Minibinder substitutions against the Serratia galactose operon repressor

Target sequence: MILHVRCLSDDRLRQLAAEQRSFVLLDRLVPGLEDRCVTFDHVYASQLATQQLIDVGHRRIACISGPAQRASSQQRLQGFLNAMQAANLQPLGCPEGVYDLESGYQCADQLLRAKALPTAIYCCNEEMAMGALLAINERHLRVPQDISLICYDSGERAPFVRPALTSVHFPITEMAQYAARLLIDPLTAPVSFEPTIIQRDSIATPGS

Starting binder sequence: SDDENAAYLLLDPPADEDDEDEDKLAMTNFILKRIDGKLVLFVKIYSKEDDLEILSQTRRTANVFRGFGAEVIFLPSN

Predicted complex (target, then binder):
């Protein structure tokens, strides 16, 4: 039976659990249902990505964020802001995209029209990062030599573009495998999926 | 049996969890059933049709179940 709910509230999910319905929550945490949840710390993952830019010396950093009404987008932006704040840096800008190529392009173009250019951009998904790469190239700027670029990655685009993009690994396949095992065989211990950064060719020290 | 009915929720919910605006939904329901000895995964996407983030996550999750031998069936958006 397909559960048709426009918004599956936490209370509705708790009710389904009380009715002994078999389900697992992928990429969502519901208090009281932790043994049914497979999650990933998007805030911390974005902190790590931003910290890598800071660690190699970048100070003029911008973020291309996703749609503000989405929890995942807010978490990815929050991780960026946390790392910037901890370093006593203010972002050059955080233009909002909608997770697609065109919005990534437009957000990057906006940043590149400013007098003070970023030396690095953290882009909150692969599709927007590809759009940003086009905008950077059209202005005859080079990644990573003129602008470093790091993205939030699901692994489908970042290794295949040029330069190959350094990215956060979002382990959705591994999370889905764990979720399938939870449905078939009960697990008693929580499994934490640790964020990792996949090093590729899109980050350099700042040129100035 | 009930143990053959499962739902996964791949969610990117609205920041305001009480917001029922359909244009803000970004989630996928997965329902795994055994039908005539075959493992079948029904997939229902609740998002705008061009939401590439949810589509990518949904496709990769569905491929995991294909690896377990499930036939994957995408249900209509409406």
């Amino acid at each position: 039976m397909i559960l048709h709910v426009r918004c599956l509230s936490d209370d509705r999910l708790r009710q389904l659990a009380a009715e002994q319905r078999s389900f697992v929550l992928l990429d969502r945490l519901v208090p009281g249902l932790e043994d049914r949840c497979v999650t990933f710390d998007h805030v911390y993952a974005s902190q790590l990505a931003t910290q890598q830019l800071i660690d190699v010396g970048h100070r003029r950093i911008a973020c291309i964020s996703g749609p503000a009404q989405r929890a995942s987008s807010q978490q990815r932006l929050q991780g960026f802001l946390n790392a910037m704040q901890a370093a006593n840096l203010q972002p050059l800008g955080c233009p909002e995209g909608v997770y697609d190529l065109e919005s990534g392009y437009q957000c990057a173009d906006q940043l590149l029209r400013a007098k003070a250019l970023p030396t690095a951009i953290y882009c909150c998904n692969e599709e927007m990062a590809m759009g940003a790469l086009l905008a950077i190239n059209e202005r005859h700027l080079r990644v990573p030599q003129d602008i470093s670029l790091i993205c939030y990655d699901s692994g489908e685009r970042a290794p295949f573009v040029r330069p190959a993009l350094t990215s956060v690994h979002f382990p959705i396949t591994e999370m889905a495998q764990y979720a399938a095992r939870l449905l078939i065989d009960p697990l008693t211990a929580p499994v934490s999926f640790e964020p990792t950064i996949i090093q590729r060719d899109s980050i350099a020290t700042p040129g100035s | 049996s009930d143990d053959e009915n499962a739902a996964y929720l791949l969610l990117d919910p609205p920041a305001d969890e009480d917001d029922e605006d359909e244009d803000k939904l970004a989630m996928t329901n997965f329902i795994l059933k055994r039908i005539d000895g075959k493992l079948v995964l029904f997939v229902k996407i609740y998002s705008k049709e061009d939401d590439l983030e949810i589509l990518s996550q949904t496709r990769r999750t569905a491929n995991v179940f294909r690896g377990f031998g499930a036939e994957v069936i995408f249900l209509p958006s409406n």

All structures here were computed, and every gain, loss or unchanged result is likewise an estimate rather than a measurement.

1. Lys33Phe, in the binder's second strand, was predicted to bind more weakly than the starting design, which remained the parent. Lys33 had only grazed target Met1, so its contacts do not explain the loss. The phenylalanine variant could not be placed reliably on the target.

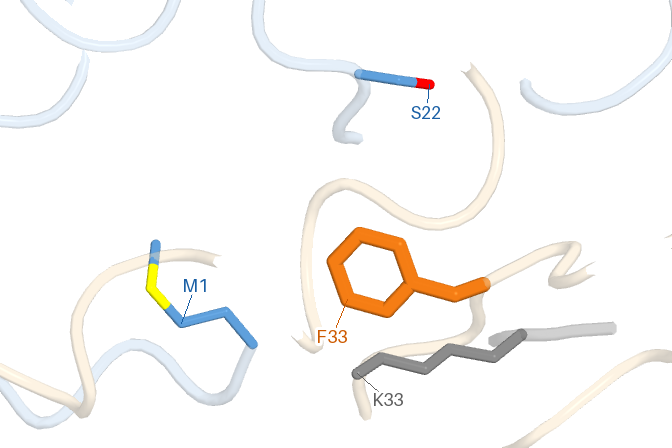
Lys33Phe overlaid on the parent's pose near target Met1 and Ser22, with the old side chain gray, the new one orange and target residues blue. The close-ups each come from a single predicted structure, whose polar contacts are dashed; only those that persist from model to model count as bonds in the text.

2. Tyr46Gln, in the third strand, scored below the parent. The tyrosine had lain at the edge of target Ile2, Leu3 and His4, and the variant had no dependable binding pose. The ring may have supported the binder's own sheet, since such light contacts explain little.

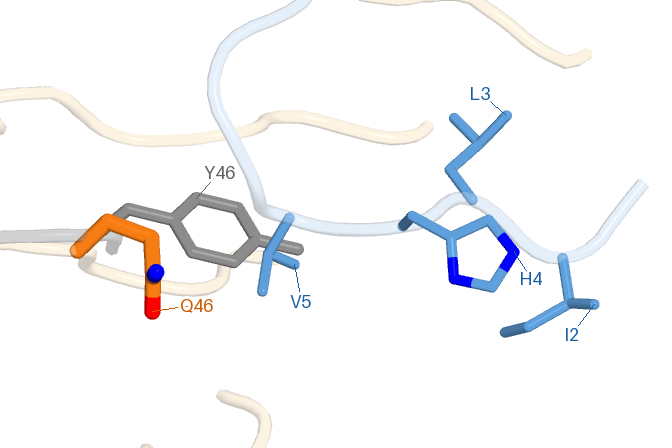
Tyr46Gln beside target Ile2, Leu3, His4 and Val5.

3. Lys33Thr/Glu53Leu/Ser56Ala was expected to reduce affinity greatly. In the parent's helix, Glu53 formed a salt bridge with target Arg76, lay against Tyr99 and hydrogen-bonded to Asn125, while binder Ser56 hydrogen-bonded to target Glu156. Leucine and alanine side chains cannot supply those polar bonds, and no reliable complex emerged. The design did not separate the effects of its three substitutions.

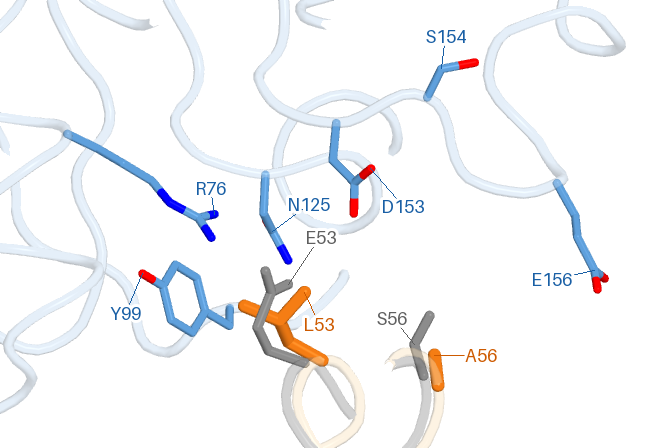
Glu53Leu and Ser56Ala with target Arg76, Tyr99, Asn125 and Glu156.

4. Asn5Gln/Glu53Gly/Arg59Lys scored far below the parent. Binder Asn5, in the opening loop, had merely brushed target Ser22, and Arg59, in the binder's helix, had paired with target Glu156. Both replacements were conservative, whereas glycine removed the whole Glu53 side chain and can weaken a helix. That makes it the likeliest cause, though the variant gave no trustworthy pose to inspect.

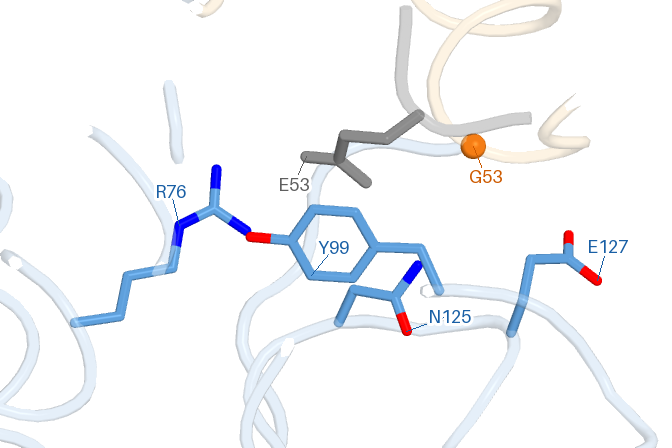
Glu53Gly with target Arg76, Tyr99, Asn125 and Glu127.

5. Glu53His was predicted to bind more weakly than the parent. Histidine can form hydrogen bonds but has no negative charge to offer target Arg76, and the binder's placement became uncertain. Changing this helix position alone was thus enough to lower predicted affinity.

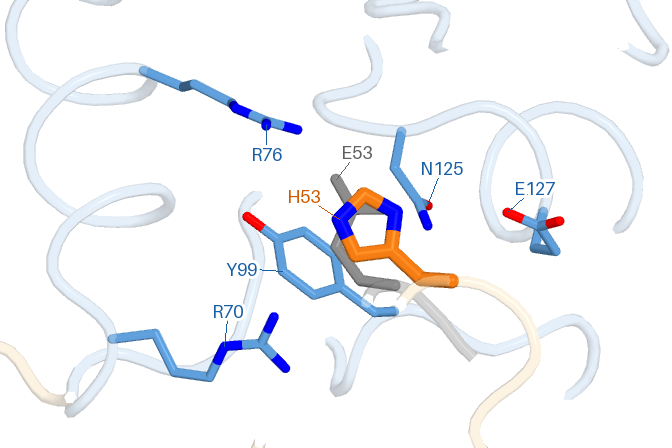
Glu53His among target Arg70, Arg76, Tyr99 and Asn125.

6. Pro13Gln, in the loop after the first strand, was predicted to bind more tightly and became the parent. Proline had rested against target Ala71 and shared a backbone hydrogen bond with it. Glutamine kept that bond, and its longer polar side chain also packed against and hydrogen-bonded to target Arg28. Binder Leu9 gained contact with target Leu26, and binder Pro14 and Met27 with target Cys7, so a wider adjustment may have contributed.

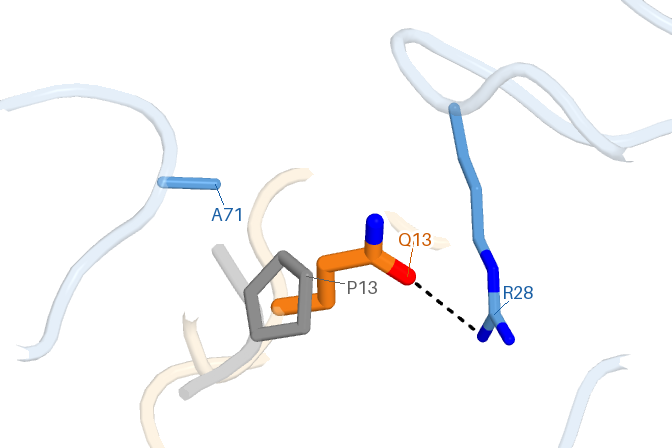
Pro13Gln with target Arg28 and Ala71.

7. Glu53Asn was expected to reduce affinity sharply relative to the new parent. Asparagine is polar but shorter and uncharged, and probably could not replace glutamate's links to target Arg76, Tyr99 and Asn125. No convincing bound arrangement was found.

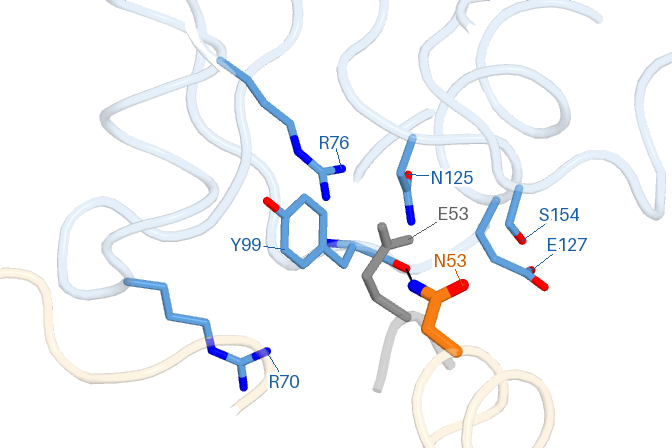
Glu53Asn with target Arg76, Tyr99, Asn125 and Ser154.

8. Asn29Leu, in the second strand, scored above the parent and was carried forward. Asparagine's hydrogen bond to the backbone of target Val5 gave way to packing against target Leu3. Binder Leu25 and Met27 gained contacts with target Val5 and Leu8, respectively, while binder Gln13 lost target Arg28 and binder Pro14 lost target Cys7. Nonpolar packing along the target's N-terminal segment apparently outweighed those losses.

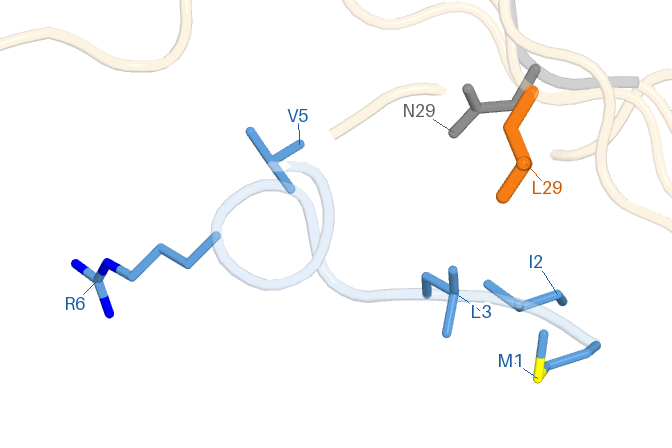
Asn29Leu beside target Ile2, Leu3 and Val5.

9. Leu9Val/Gln13Arg/Arg59Gly was predicted to bind more weakly. In the first strand, valine packed against target Leu8 and Leu25, whereas leucine had skimmed target Val24, Leu26 and Asp27. Binder Arg13 kept the backbone bond to target Ala71 and formed a salt bridge with Asp10, but brought positive charge close to target Arg28. Binder Gly59 gave up a marginal contact with target Glu156. Charge repulsion, a looser helix or altered strand packing could each have contributed.

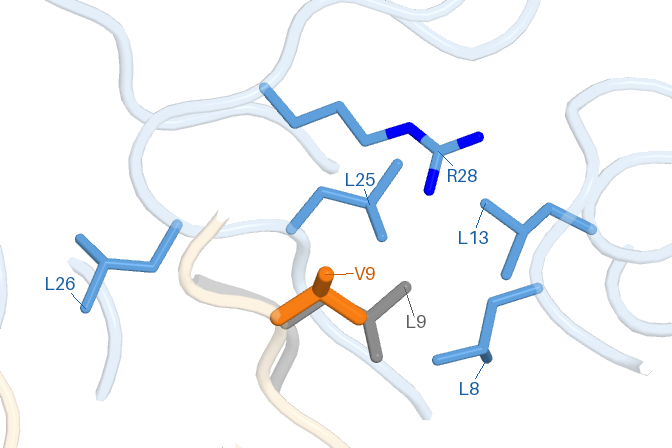
Leu9Val with target Leu8, Leu25, Leu26 and Arg28.

10. Gln13Tyr scored about level with the parent and was not kept. The ring lay against target Arg28, but the loop's backbone hydrogen bond to target Ala71 disappeared, suggesting a roughly even trade.

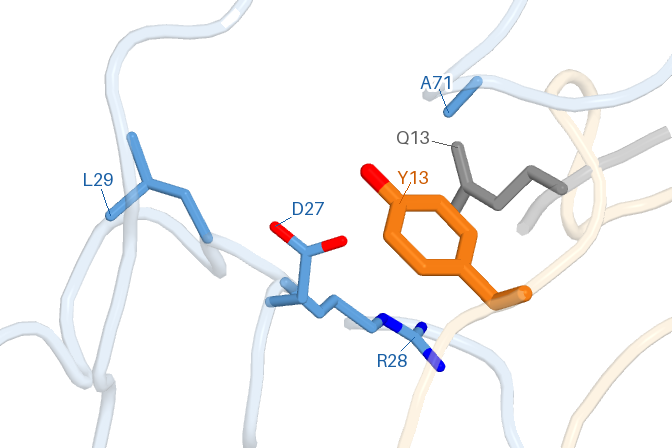
Gln13Tyr near target Asp27, Arg28, Leu29 and Ala71.

11. Arg59His left predicted affinity essentially unchanged, and the parent was retained. Although this helix arginine had formed a salt bridge with target Glu156 in the starting design, it hardly reached that residue in the parent. Histidine made no persistent target contact, so there seemed to be little to lose.

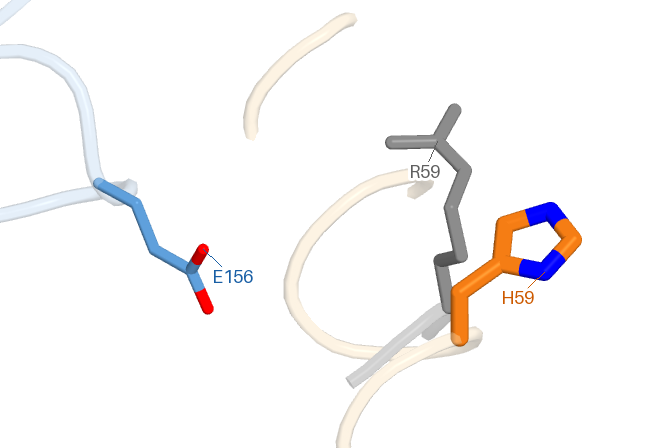
Arg59His and target Glu156.

12. Leu9Arg was predicted to bind much more weakly. Leucine had sat loosely by target Val24, Leu26 and Asp27, while arginine found no stable partner and the binder shifted. Binder Ala15 lost its backbone bond and packing with target Gln69, and binder Leu25 left target Val5. New contacts from binder Gln13 to target Arg12 and from binder Tyr46 to target Cys7 did not compensate. A long, charged side chain probably suits this largely nonpolar strand surface poorly.

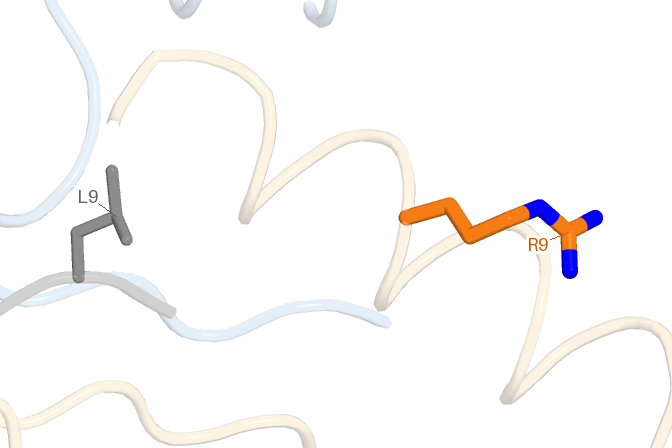
Leu9Arg with the parent overlaid on the new pose and no target residue near enough to draw.

13. Phe68Tyr, toward the end of the helix, was expected to bind about as tightly as the parent and was not adopted. Either ring rested on target Ala180, and binder Phe65 gained contact with target Leu183. The added hydroxyl brought no evident benefit.

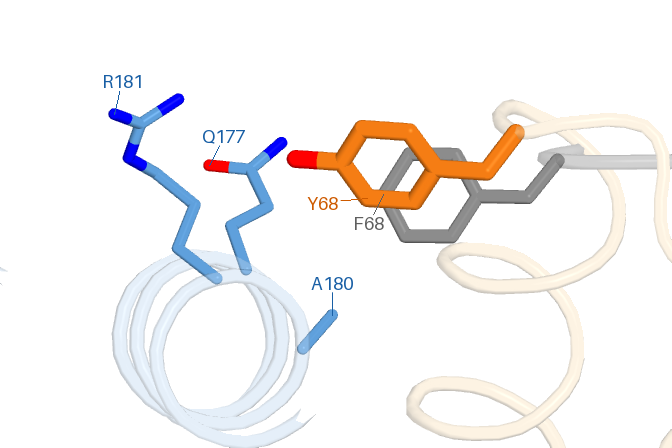
Phe68Tyr with target Gln177, Ala180 and Arg181.

14. Asp12Phe, at the end of the first strand, scored below the parent. Aspartate had formed a salt bridge with target Arg70 and hydrogen bonds to the side chain and backbone of target Ser72. Phenylalanine instead lay against target Arg28 and made a backbone hydrogen bond with target Leu26. These contacts seemed a poor exchange for the carboxylate's polar network.

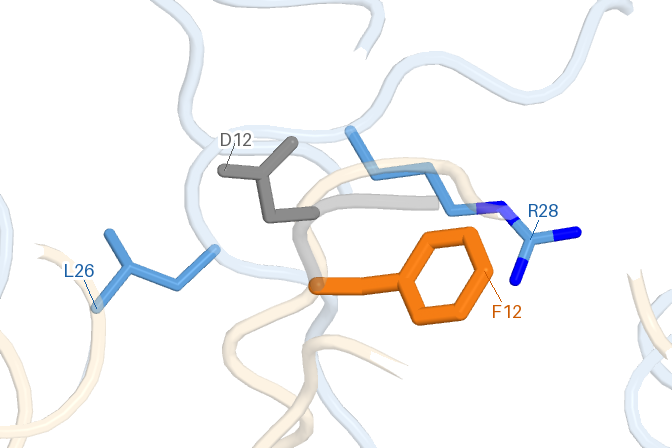
Asp12Phe near target Leu26 and Arg28, with the parent overlaid on the new pose.

15. Glu53Val was expected to reduce affinity severely. Valine is short, nonpolar and poorly suited to helices, and the variant's pose could not be established. Like every other replacement tried here, it lacked the carboxylate that engaged target Arg76 and Asn125, the simplest shared explanation for the losses.

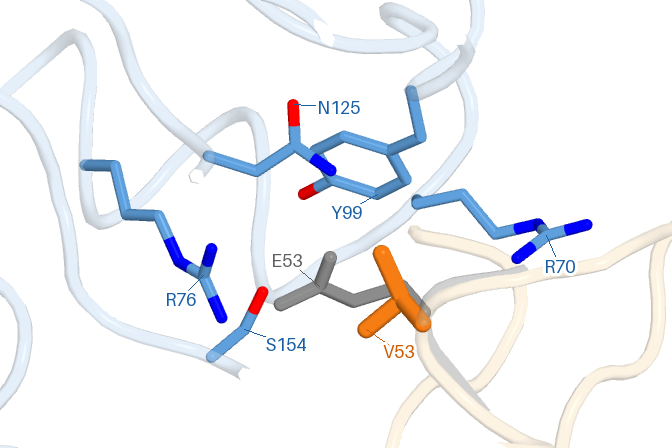
Glu53Val among target Arg70, Arg76, Tyr99 and Asn125.

16. Ala7Ser/Met27Ala/Thr61Val was expected to enhance affinity and became the parent. In the first strand, Ala7 had only faintly touched target Ser22 and Val24; serine hydrogen-bonded to target Ser22 and packed against Leu183. In the second strand, Ala27 met target Val5, whereas methionine had met Leu8, which binder Leu10 now contacted. In the helix, Val61 kept threonine's contact with target Ala176 and added Ile172, plausibly because a methyl suits that nonpolar patch better than a hydroxyl. Binder Ala15 lost its hold on target Gln69. No single substitution could be credited with the gain.

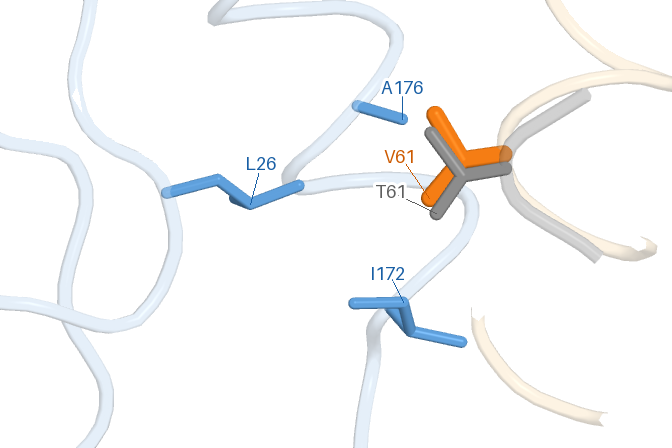
Thr61Val with target Leu26, Ile172 and Ala176.

17. Leu9Ala was predicted to bind more weakly than this parent. By now the leucine was packed against target Val24, Leu26 and Ala179. Alanine held no lasting contact, the pose moved, and binder Leu10 and Pro14 parted from target Leu8 and Arg28, respectively. Leucine's nonpolar bulk probably helped seat the first strand.

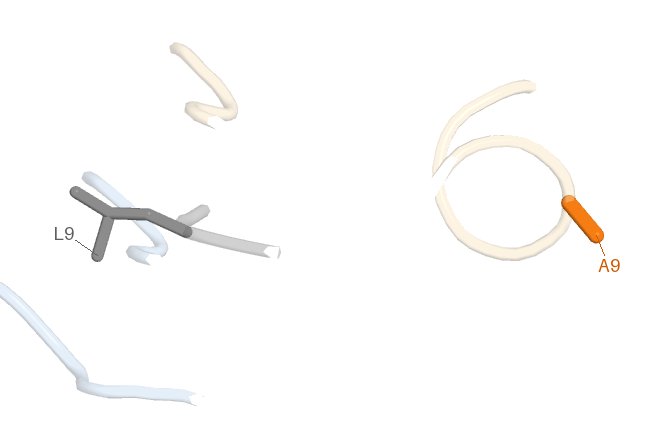
Leu9Ala with the parent superimposed on the new pose and no target residue within drawing range.

The best design overall was design 16, which carried Ala7Ser/Pro13Gln/Met27Ala/Asn29Leu/Thr61Val and was predicted to bind far more tightly than the starting binder.

Final binder sequence: SDDENASYLLLDQPADEDDEDEDKLAATLFILKRIDGKLVLFVKIYSKEDDLEILSQTRRVANVFRGFGAEVIFLPSN

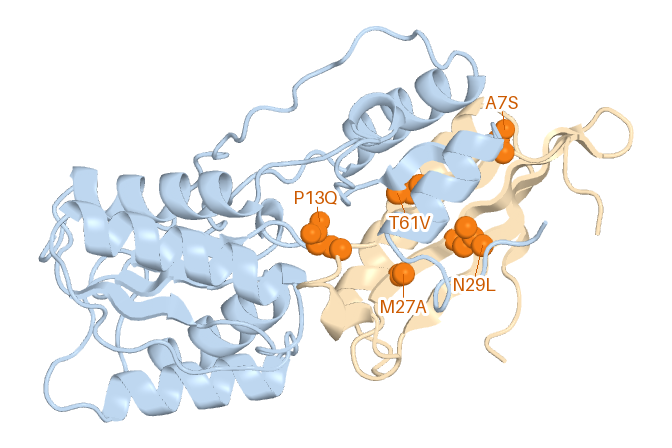
The final complex, with the target pale blue, the binder pale orange and side chains that differ from the start as orange spheres.

On the binder's helix, the predictions most clearly favored glutamate at position 53, where it paired with target Arg76, packed against Tyr99 and hydrogen-bonded to Asn125 and Ser154. Complementary charges flanked it in the final model: binder Asp51 met target Arg70, and binder Arg60 met target Asp153 and Glu156, although neither position was varied. Farther along, binder Val61, Val64, Phe65 and Phe68 laid nonpolar side chains over the target helix from Ile172 to Ala180.

In the first strand, whose backbone paired with target Ser22, Val24 and Leu26, the predictions favored leucine at binder position 9 and aspartate at 12, the latter ending up in a salt bridge with target Arg28. In the second strand they preferred leucine to asparagine at 29, against target Leu3. Glutamine was preferred to proline at binder position 13, and tyrosine at 13 or 68 and histidine at 59 were tolerated. The changes to avoid, on these estimates, were removing the carboxylate at binder position 53, placing a charged or very small residue at 9, introducing phenylalanine at 12 or 33, and replacing Tyr46 with glutamine.